Interviewer: What makes this surface a hard one to bind?

Designer: It asks for opposite things within a small area. Its strands offer greasy and aromatic side chains, including a phenylalanine and a tryptophan, but with acids set among them. The loops around them add a methionine and a proline, more acids, and a neighbouring histidine and arginine. A binder has to cover the greasy parts without leaving the charges unanswered.

Interviewer: The target is a phage ABA sandwich domain-containing protein from Pseudomonadota, and the binder is an 80-residue minibinder. Here are both starting sequences.

Target: MTDRELLELAAKAAGYDYRPEISDIAVGGIPGNWNPLDDDGDALRLAVQMRFNIEHMPPDAGDGPCVFVSDENHRDLAWVEFDGEEQRRPATRRAIVQAAAEIGRNMP
Starting binder: PSLADIVGGMSPDEVRDLLRFVENNIGLVDIPELERVLVIQKPYNIIYLKKNPDGPPEDRRAAEERVEAMQQILDVLVAN

The two are predicted to dock like this:
């Protein structure tokens, strides 16, 4: 799934009017630049709105660490493996977006 | 061994026994501690299933059953 497709589905889940060609949303009718894959603030606001649980899973059986995201009832939504601590922050943003996109994919 | 090690080593039947204990004895359960353990141990089984679609059928079934029972425990903990 492309990053554009992820952002479109994540916006759908959050109830945003998302314009993928300019990476923009209208919240309350006011357009703003929105990219939770690249912006920590956008990712945090998305995770808060969706009430995600975010778990930093340690390495296991030769696998690297991952960021695991579930809904408020602990139902699994998405996880992202990463390599090196410098990748934890972008992996966390990606896991949040993928989790929101999973919800958006399952919406009518 | 830690609670995490104990729970992580459980067979599906043992996780189901834990569920029955939690349901029948909720007032004796350290809910935050058990929740912290399960939010790690359930994902390990989920990741195993996703990474091993062609893994041994018995191992895959055991992981599926653990996930189901662990989720049921979490549902009880969240409700309390």

Designer: Both the structures and the verdicts on binding here are computed from predicted models, not measured. The starting design is the first template. A mutant replaces it only if its predicted binding improves; otherwise the next one starts from the same template. Two binder helices, the third and fourth, make the contacts.

Interviewer: Begin with K51E and D75N together. What do the old residues do?

Designer: K51, on helix 3, forms salt bridges with target D63 and E81. D75, on helix 4, pairs with target R75. The double mutant is expected to be a much weaker binder, and its model gives no placement reliable enough to read contacts from. K51E probably sets a negative charge against two acids, though D75N also gives up a charge, so the blame can't be divided.

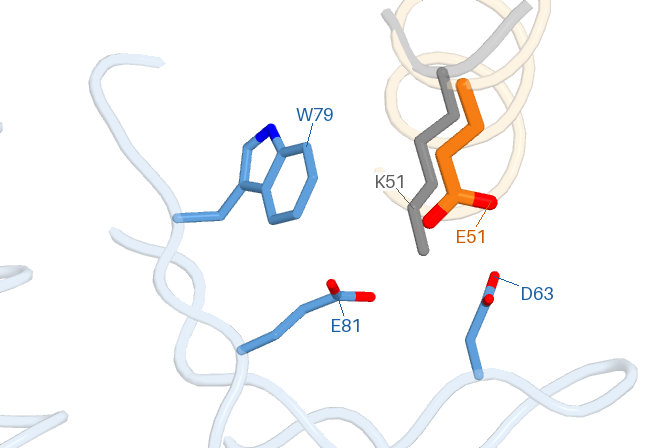
Close-up of K51E, laid onto the template's pose, with the old side chain in gray, the new one in orange and target residues D63, W79 and E81 in blue. Here and below, any dashes link polar atoms that lie close in one sampled model; only those that persist from model to model count as bonds in the text.

Interviewer: Next, I47D with L74A.

Designer: I47 sits on helix 3 against target W79, and L74 on helix 4 lies against target H74. The predicted effect is strongly negative, again without a trustworthy pose. A likely factor is that aspartate puts charge where a greasy side chain met an aromatic ring, but L74A also trims a contact.

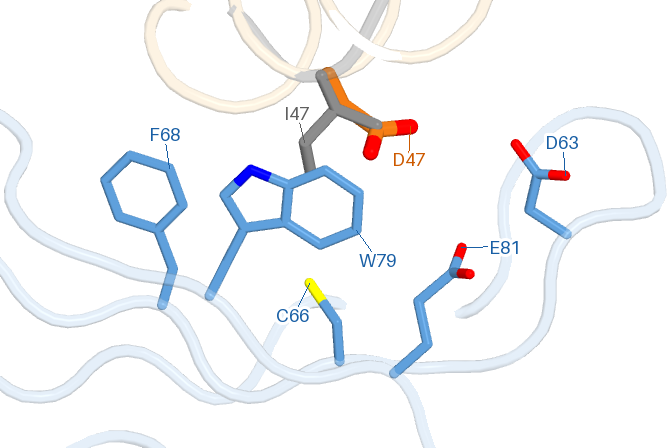
Close-up of I47D, laid onto the template's pose, with target residues D63, C66, F68, W79 and E81.

Interviewer: Q71V is a single substitution. What is at stake?

Designer: On helix 4, the Q71 side chain hydrogen-bonds to the backbone of target N73 and rests against target R75. With valine, the modelled interaction gets weaker. The new contacts can't be read with confidence, but valine has no polar group to replace that hydrogen bond, which may be the cost.

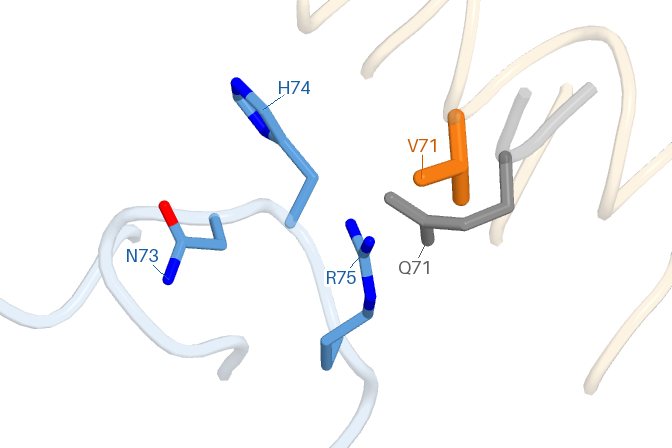
Close-up of Q71V, with target residues N73, H74 and R75.

Interviewer: And Q71F combined with L74Y?

Designer: These are the same two helix 4 positions: Q71 at N73 and R75, L74 at H74. Predicted binding is greatly reduced, and the model is too uncertain to show what either ring touches. Both new side chains are bulkier, so crowding is possible, but the pair doesn't say which one hurts.

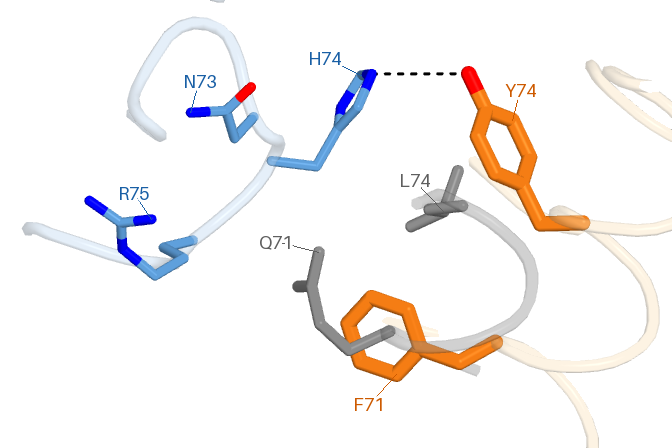
Close-up of Q71F and L74Y, with target residues N73, H74 and R75.

Interviewer: Now Y44K and K51N on helix 3.

Designer: Y44 lies against target M57, P58 and D60, while K51 holds its salt bridges to D63 and E81. This mutant is expected to be a weaker binder. Its interface isn't predicted clearly. Losing the charge of K51 is a plausible reason, and Y44K can't be judged in this company.

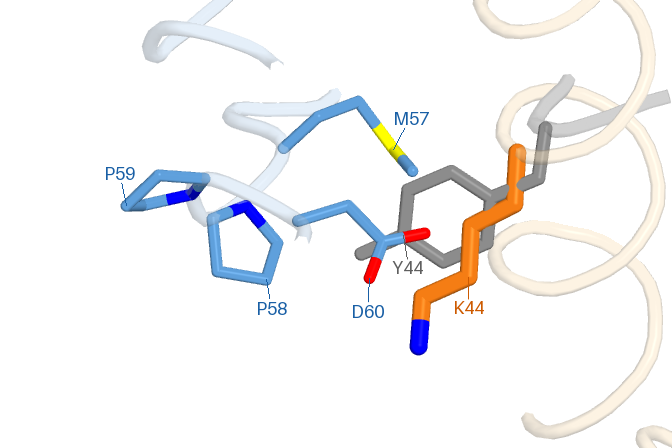
Close-up of Y44K, with target residues M57, P58, P59 and D60.

Interviewer: K51Q changes that lysine alone. Does glutamine serve?

Designer: The modelled interaction gets weaker. Here the contacts are readable: Q51 keeps a hydrogen bond to target E81, but both salt bridges are gone. I47 gains contact with target M57 and C66, while V39 loses its contact with target E55. The simplest inference is that a neutral side chain, even a polar one, answers these acids less well than a positive one.

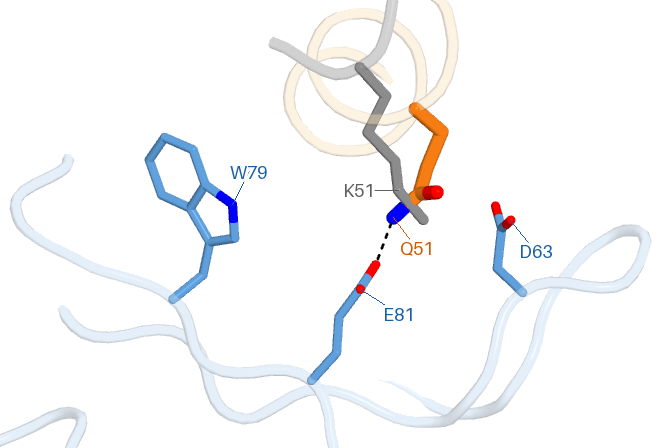
Close-up of K51Q, with target residues D63, W79 and E81.

Interviewer: Then K51F, paired with L74N?

Designer: The template still has K51 bridging D63 and E81, and L74 against H74. The predicted effect is strongly negative, with no dependable pose. Phenylalanine could in principle meet nearby W79, but it brings no charge for the acids. L74N also swaps a greasy side chain for a polar one, so the loss may be shared.

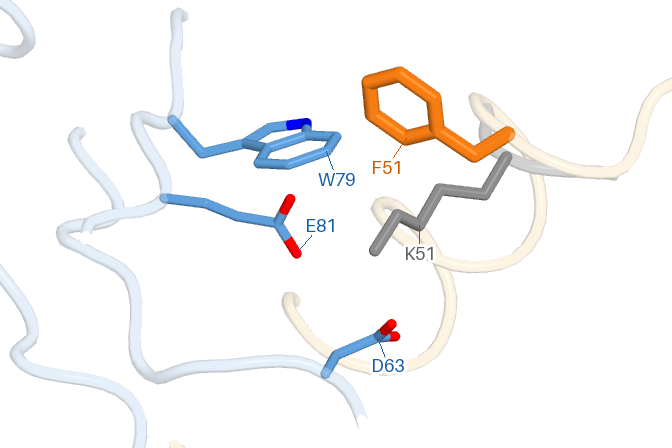
Close-up of K51F, laid onto the template's pose, with target residues D63, W79 and E81.

Interviewer: What about E35M with Y44R?

Designer: E35, on helix 3, both touches and hydrogen-bonds to target H74, and Y44 covers M57, P58 and D60. Predicted binding is essentially unchanged, so the template stays. M35 has only marginal contact with H74, while R44 trades the tyrosine's contacts for a salt bridge with D60. One reading is that the new charge pair offsets what is lost, though the two effects aren't separated.

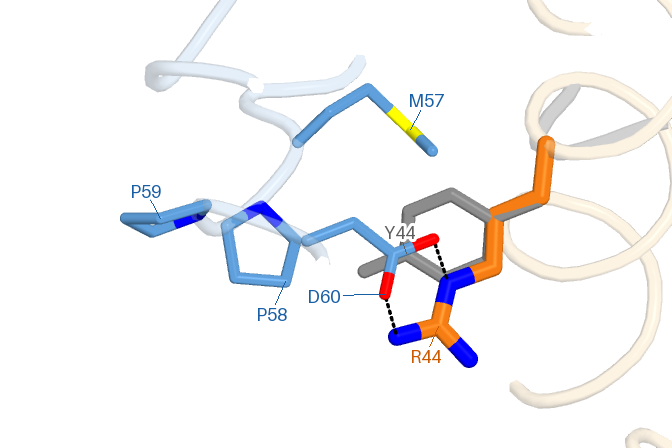
Close-up of Y44R, with target residues M57, P58, P59 and D60.

Interviewer: Y44F and Q71M come together next.

Designer: Y44 has the same three neighbours, and Q71 has its hydrogen bond to the N73 backbone plus contact with R75. The outcome is level with the template, which is kept. F44 touches the same M57, P58 and D60, suggesting that the tyrosine's hydroxyl adds little there. M71 gives up the hydrogen bond but reaches H74 as well as R75, and K42 also comes to rest on H74.

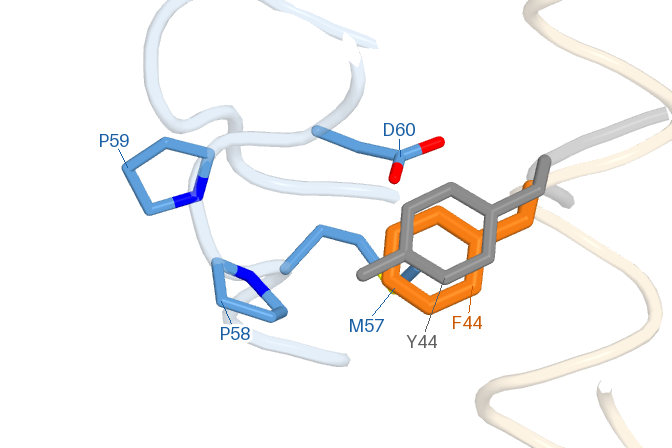
Close-up of Y44F, with target residues M57, P58, P59 and D60.

Interviewer: And V39R with L74I?

Designer: V39 sits on helix 3 against target E55 and H74, and L74 meets H74 from helix 4. This mutant is expected to be a much weaker binder, and its contacts can't be trusted. Arginine is far larger than valine and charged, so it may not fit the same space. L74I is a milder change, but it isn't tested alone.

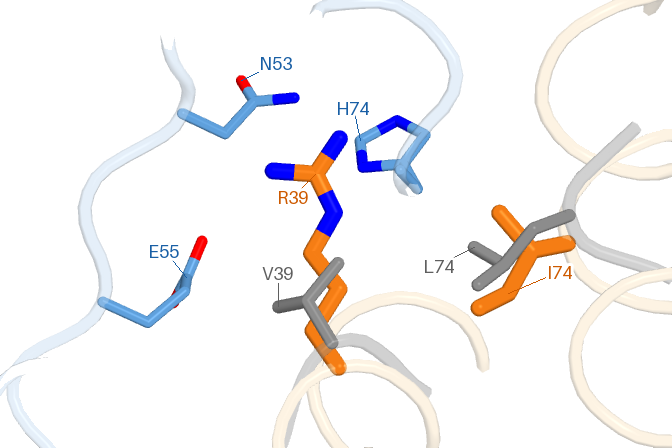
Close-up of V39R and L74I, with target residues N53, E55 and H74.

Interviewer: Two arginines now: I46R and K50R.

Designer: Both positions are on helix 3. I46 rests on target F68 and D76, and K50 lies along W79. The modelled interaction gets weaker, and the pose is unclear. Since K50R preserves charge, I46R looks the likelier culprit, placing a charge where a greasy side chain covers F68. That remains a guess.

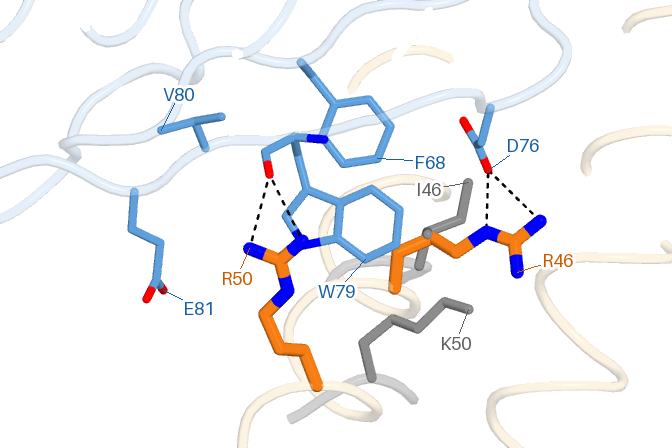
Close-up of I46R and K50R, with target residues F68, D76, W79, V80 and E81.

Interviewer: E35Q with K42E?

Designer: E35 contacts H74 as before, and the side chain of K42, also on helix 3, hydrogen-bonds to the backbone of H74. Predicted binding is sharply reduced, with no reliable view of the new side chains. Reversing the charge at 42 may be the larger disturbance, since E35Q keeps a similar size and stays polar, but the pair leaves this open.

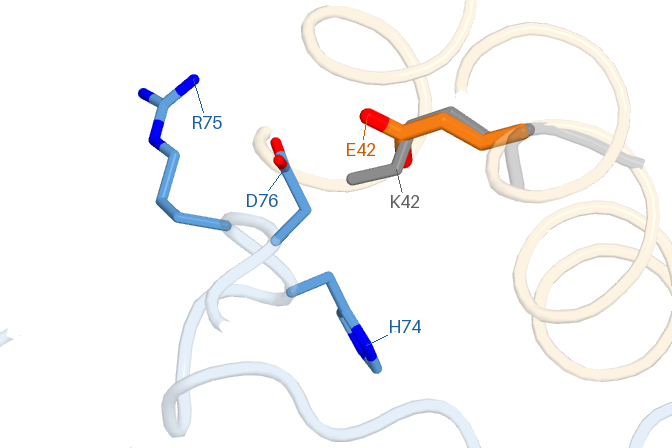
Close-up of K42E, laid onto the template's pose, with target residues H74, R75 and D76.

Interviewer: Take P43N and D75E.

Designer: P43, on helix 3, lies against target M57 and F68, and D75 pairs with target R75. Predicted binding is improved, so both substitutions enter the template. N43 still touches M57 and F68, and E75 keeps the salt bridge. I47 gains contact with F68, while Y44 loses P58 and K51 no longer rests against D63. These mixed changes don't clearly explain the gain, or say which substitution earns it.

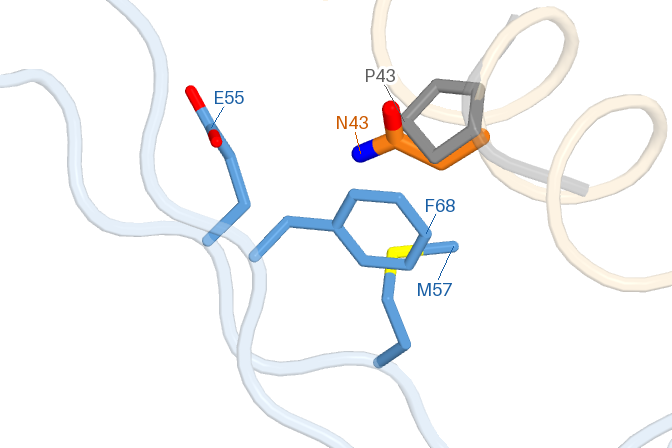
Close-up of P43N, with target residues E55, M57 and F68.

Interviewer: On that new template, E35Y and V39E.

Designer: E35 still hydrogen-bonds to H74, and V39 still covers E55 and H74. The predicted effect is strongly negative, and the model doesn't settle on a usable pose. V39E would bring a negative charge towards E55, a plausible source of repulsion. The tyrosine at 35 could contribute too.

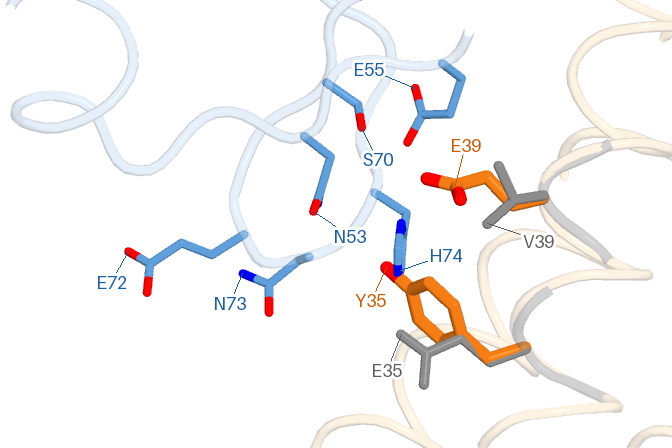
Close-up of V39E and E35Y, laid onto the template's pose, with target residues N53, E55, S70, E72, N73 and H74.

Interviewer: Then E35K with Q71Y?

Designer: E35 has its contact and hydrogen bond with H74; Q71 has the N73 backbone and R75. The mutant is expected to be a stronger binder, and both substitutions are carried forward. K35 only grazes H74, but Y71 meets H74 and R75 and hydrogen-bonds to D76, both at its backbone and at its side chain. Elsewhere, K42 gains a salt bridge with E55 and contact with H74, and N43 gains a hydrogen bond to E55. The salt bridge from E75 to R75 is lost. Tyrosine's mix of aromatic ring and polar group probably suits this loop, though E35K may share the credit.

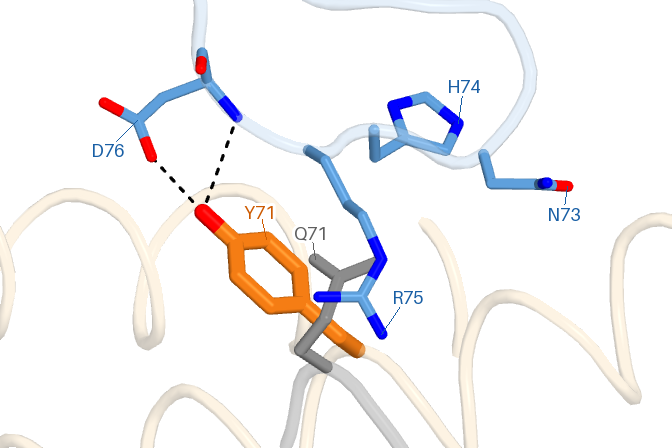
Close-up of Q71Y, with target residues N73, H74, R75 and D76.

Interviewer: Y44K returns, this time by itself.

Designer: In the current template Y44 touches only M57. The modelled interaction gets stronger, and K44 joins the template. Its side chain hydrogen-bonds to the backbone of A61 and forms a salt bridge with D63. K51 gains contact with W79, while I40 loses M57. A positive charge near D63 is the likely advantage. The earlier mutant with Y44K also lacked K51 and had a different background, so the two results don't conflict.

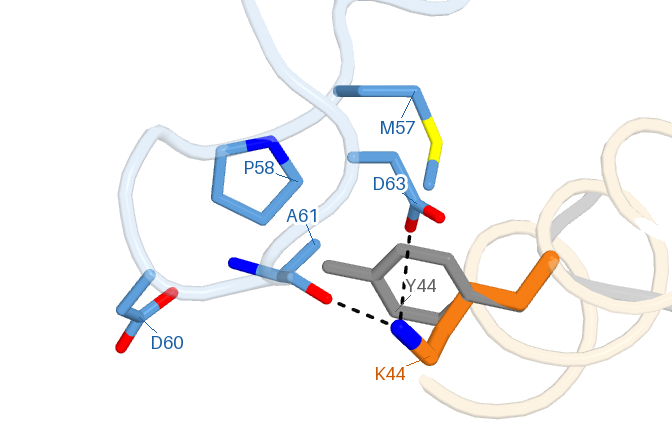
Close-up of Y44K, with target residues M57, P58, D60, A61 and D63.

Interviewer: What happens with V39L and E68G?

Designer: V39 covers E55 and H74, and E68, on helix 4, forms a salt bridge with target R75. Predicted binding is greatly reduced. L39 keeps H74 but not E55, G68 has no lasting contact with the target, and K42 loses its contact with H74. Losing the charge that answers R75 is a reasonable suspect, but V39L isn't cleared.

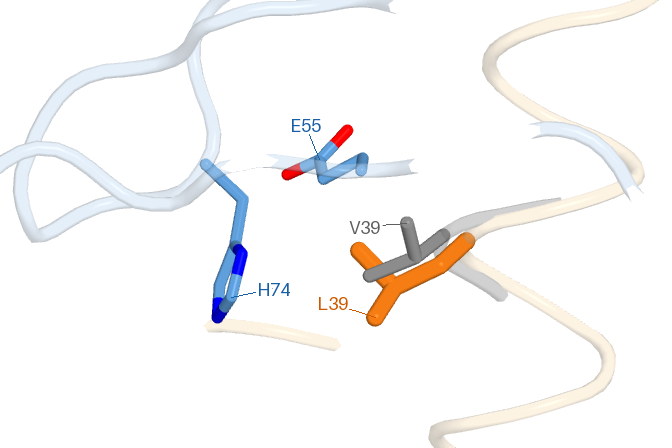
Close-up of V39L, with target residues E55 and H74.

Interviewer: And N43D with K50Q?

Designer: N43 hydrogen-bonds to E55 and touches M57 and F68, while K50 lies against W79. This mutant is expected to be a much weaker binder, and its contacts can't be read reliably. Aspartate would place a negative charge near E55, which may repel it. K50Q removes a positive charge as well, so the cause stays shared.

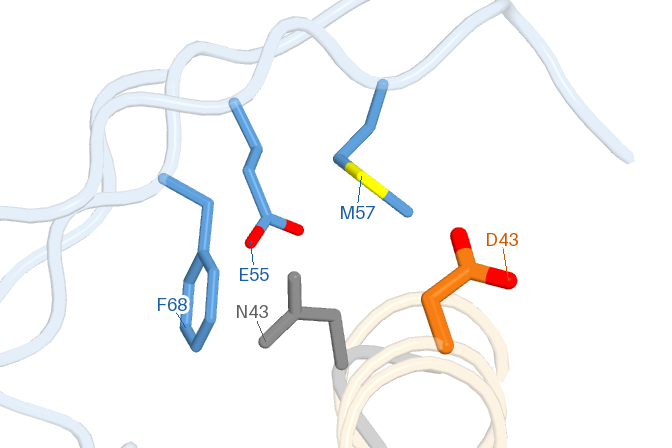
Close-up of N43D, with target residues E55, M57 and F68.

Interviewer: So which design stands at the end?

Designer: The template holding E35K, P43N, Y44K, Q71Y and D75E is the overall best, and it is predicted to bind far more strongly than the starting design. Whether it binds in reality is unknown.

Final binder: PSLADIVGGMSPDEVRDLLRFVENNIGLVDIPELKRVLVIQKNKNIIYLKKNPDGPPEDRRAAEERVEAMYQILEVLVAN

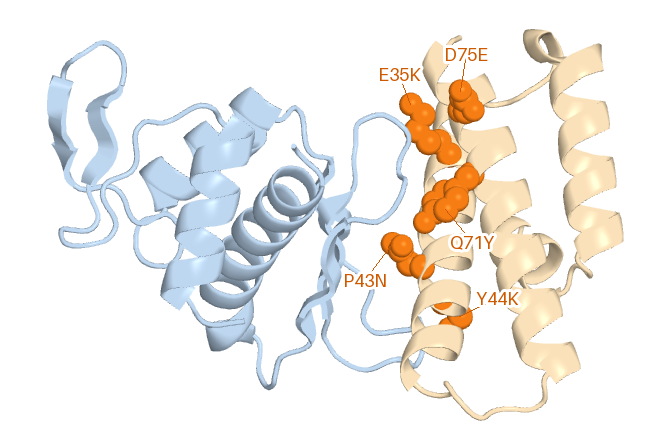
The whole final complex, with the target in pale blue, the binder in pale orange and the side chains that differ from the start as orange spheres.

Interviewer: What, then, does this target want from a binder?

Designer: The predictions favor a greasy core on helix 3 with positive charges around it. I46 and I47 cover F68 and W79, with I47 also reaching D63, and I40 rests on P58. Both mutants that put a charge at 46 or 47 are predicted to be weaker, though each carries a second substitution.

The clearest lesson is at 51. Every replacement of that lysine is predicted to weaken binding, including glutamine on its own, so the predictions favor a positive charge facing E81. K44 adds one at D63, with support from a single substitution, while arginine and phenylalanine at 44 come out level in mixed company. K42 pairs with E55, and K50 lies along W79; changes at either are tested only in pairs.

Around E55, the predictions favor a small greasy residue at 39 and a neutral polar one at 43. Acids at these positions look risky, but always alongside another change.

On helix 4, position 71 favors a side chain that can both touch H74 and R75 and form hydrogen bonds. Tyrosine fits that best, valine alone is predicted to be worse, and methionine is tolerated in its pair. L74 is best left as it is: every mutant that changes it is predicted to be much weaker, though never by that change alone. E68 answers R75 and seems worth keeping. Position 35 looks more forgiving, since methionine and lysine both appear in mutants that hold level or improve.

What to avoid, then, is negative charge facing the acids, charge in the greasy core, and giving up the lysine at 51.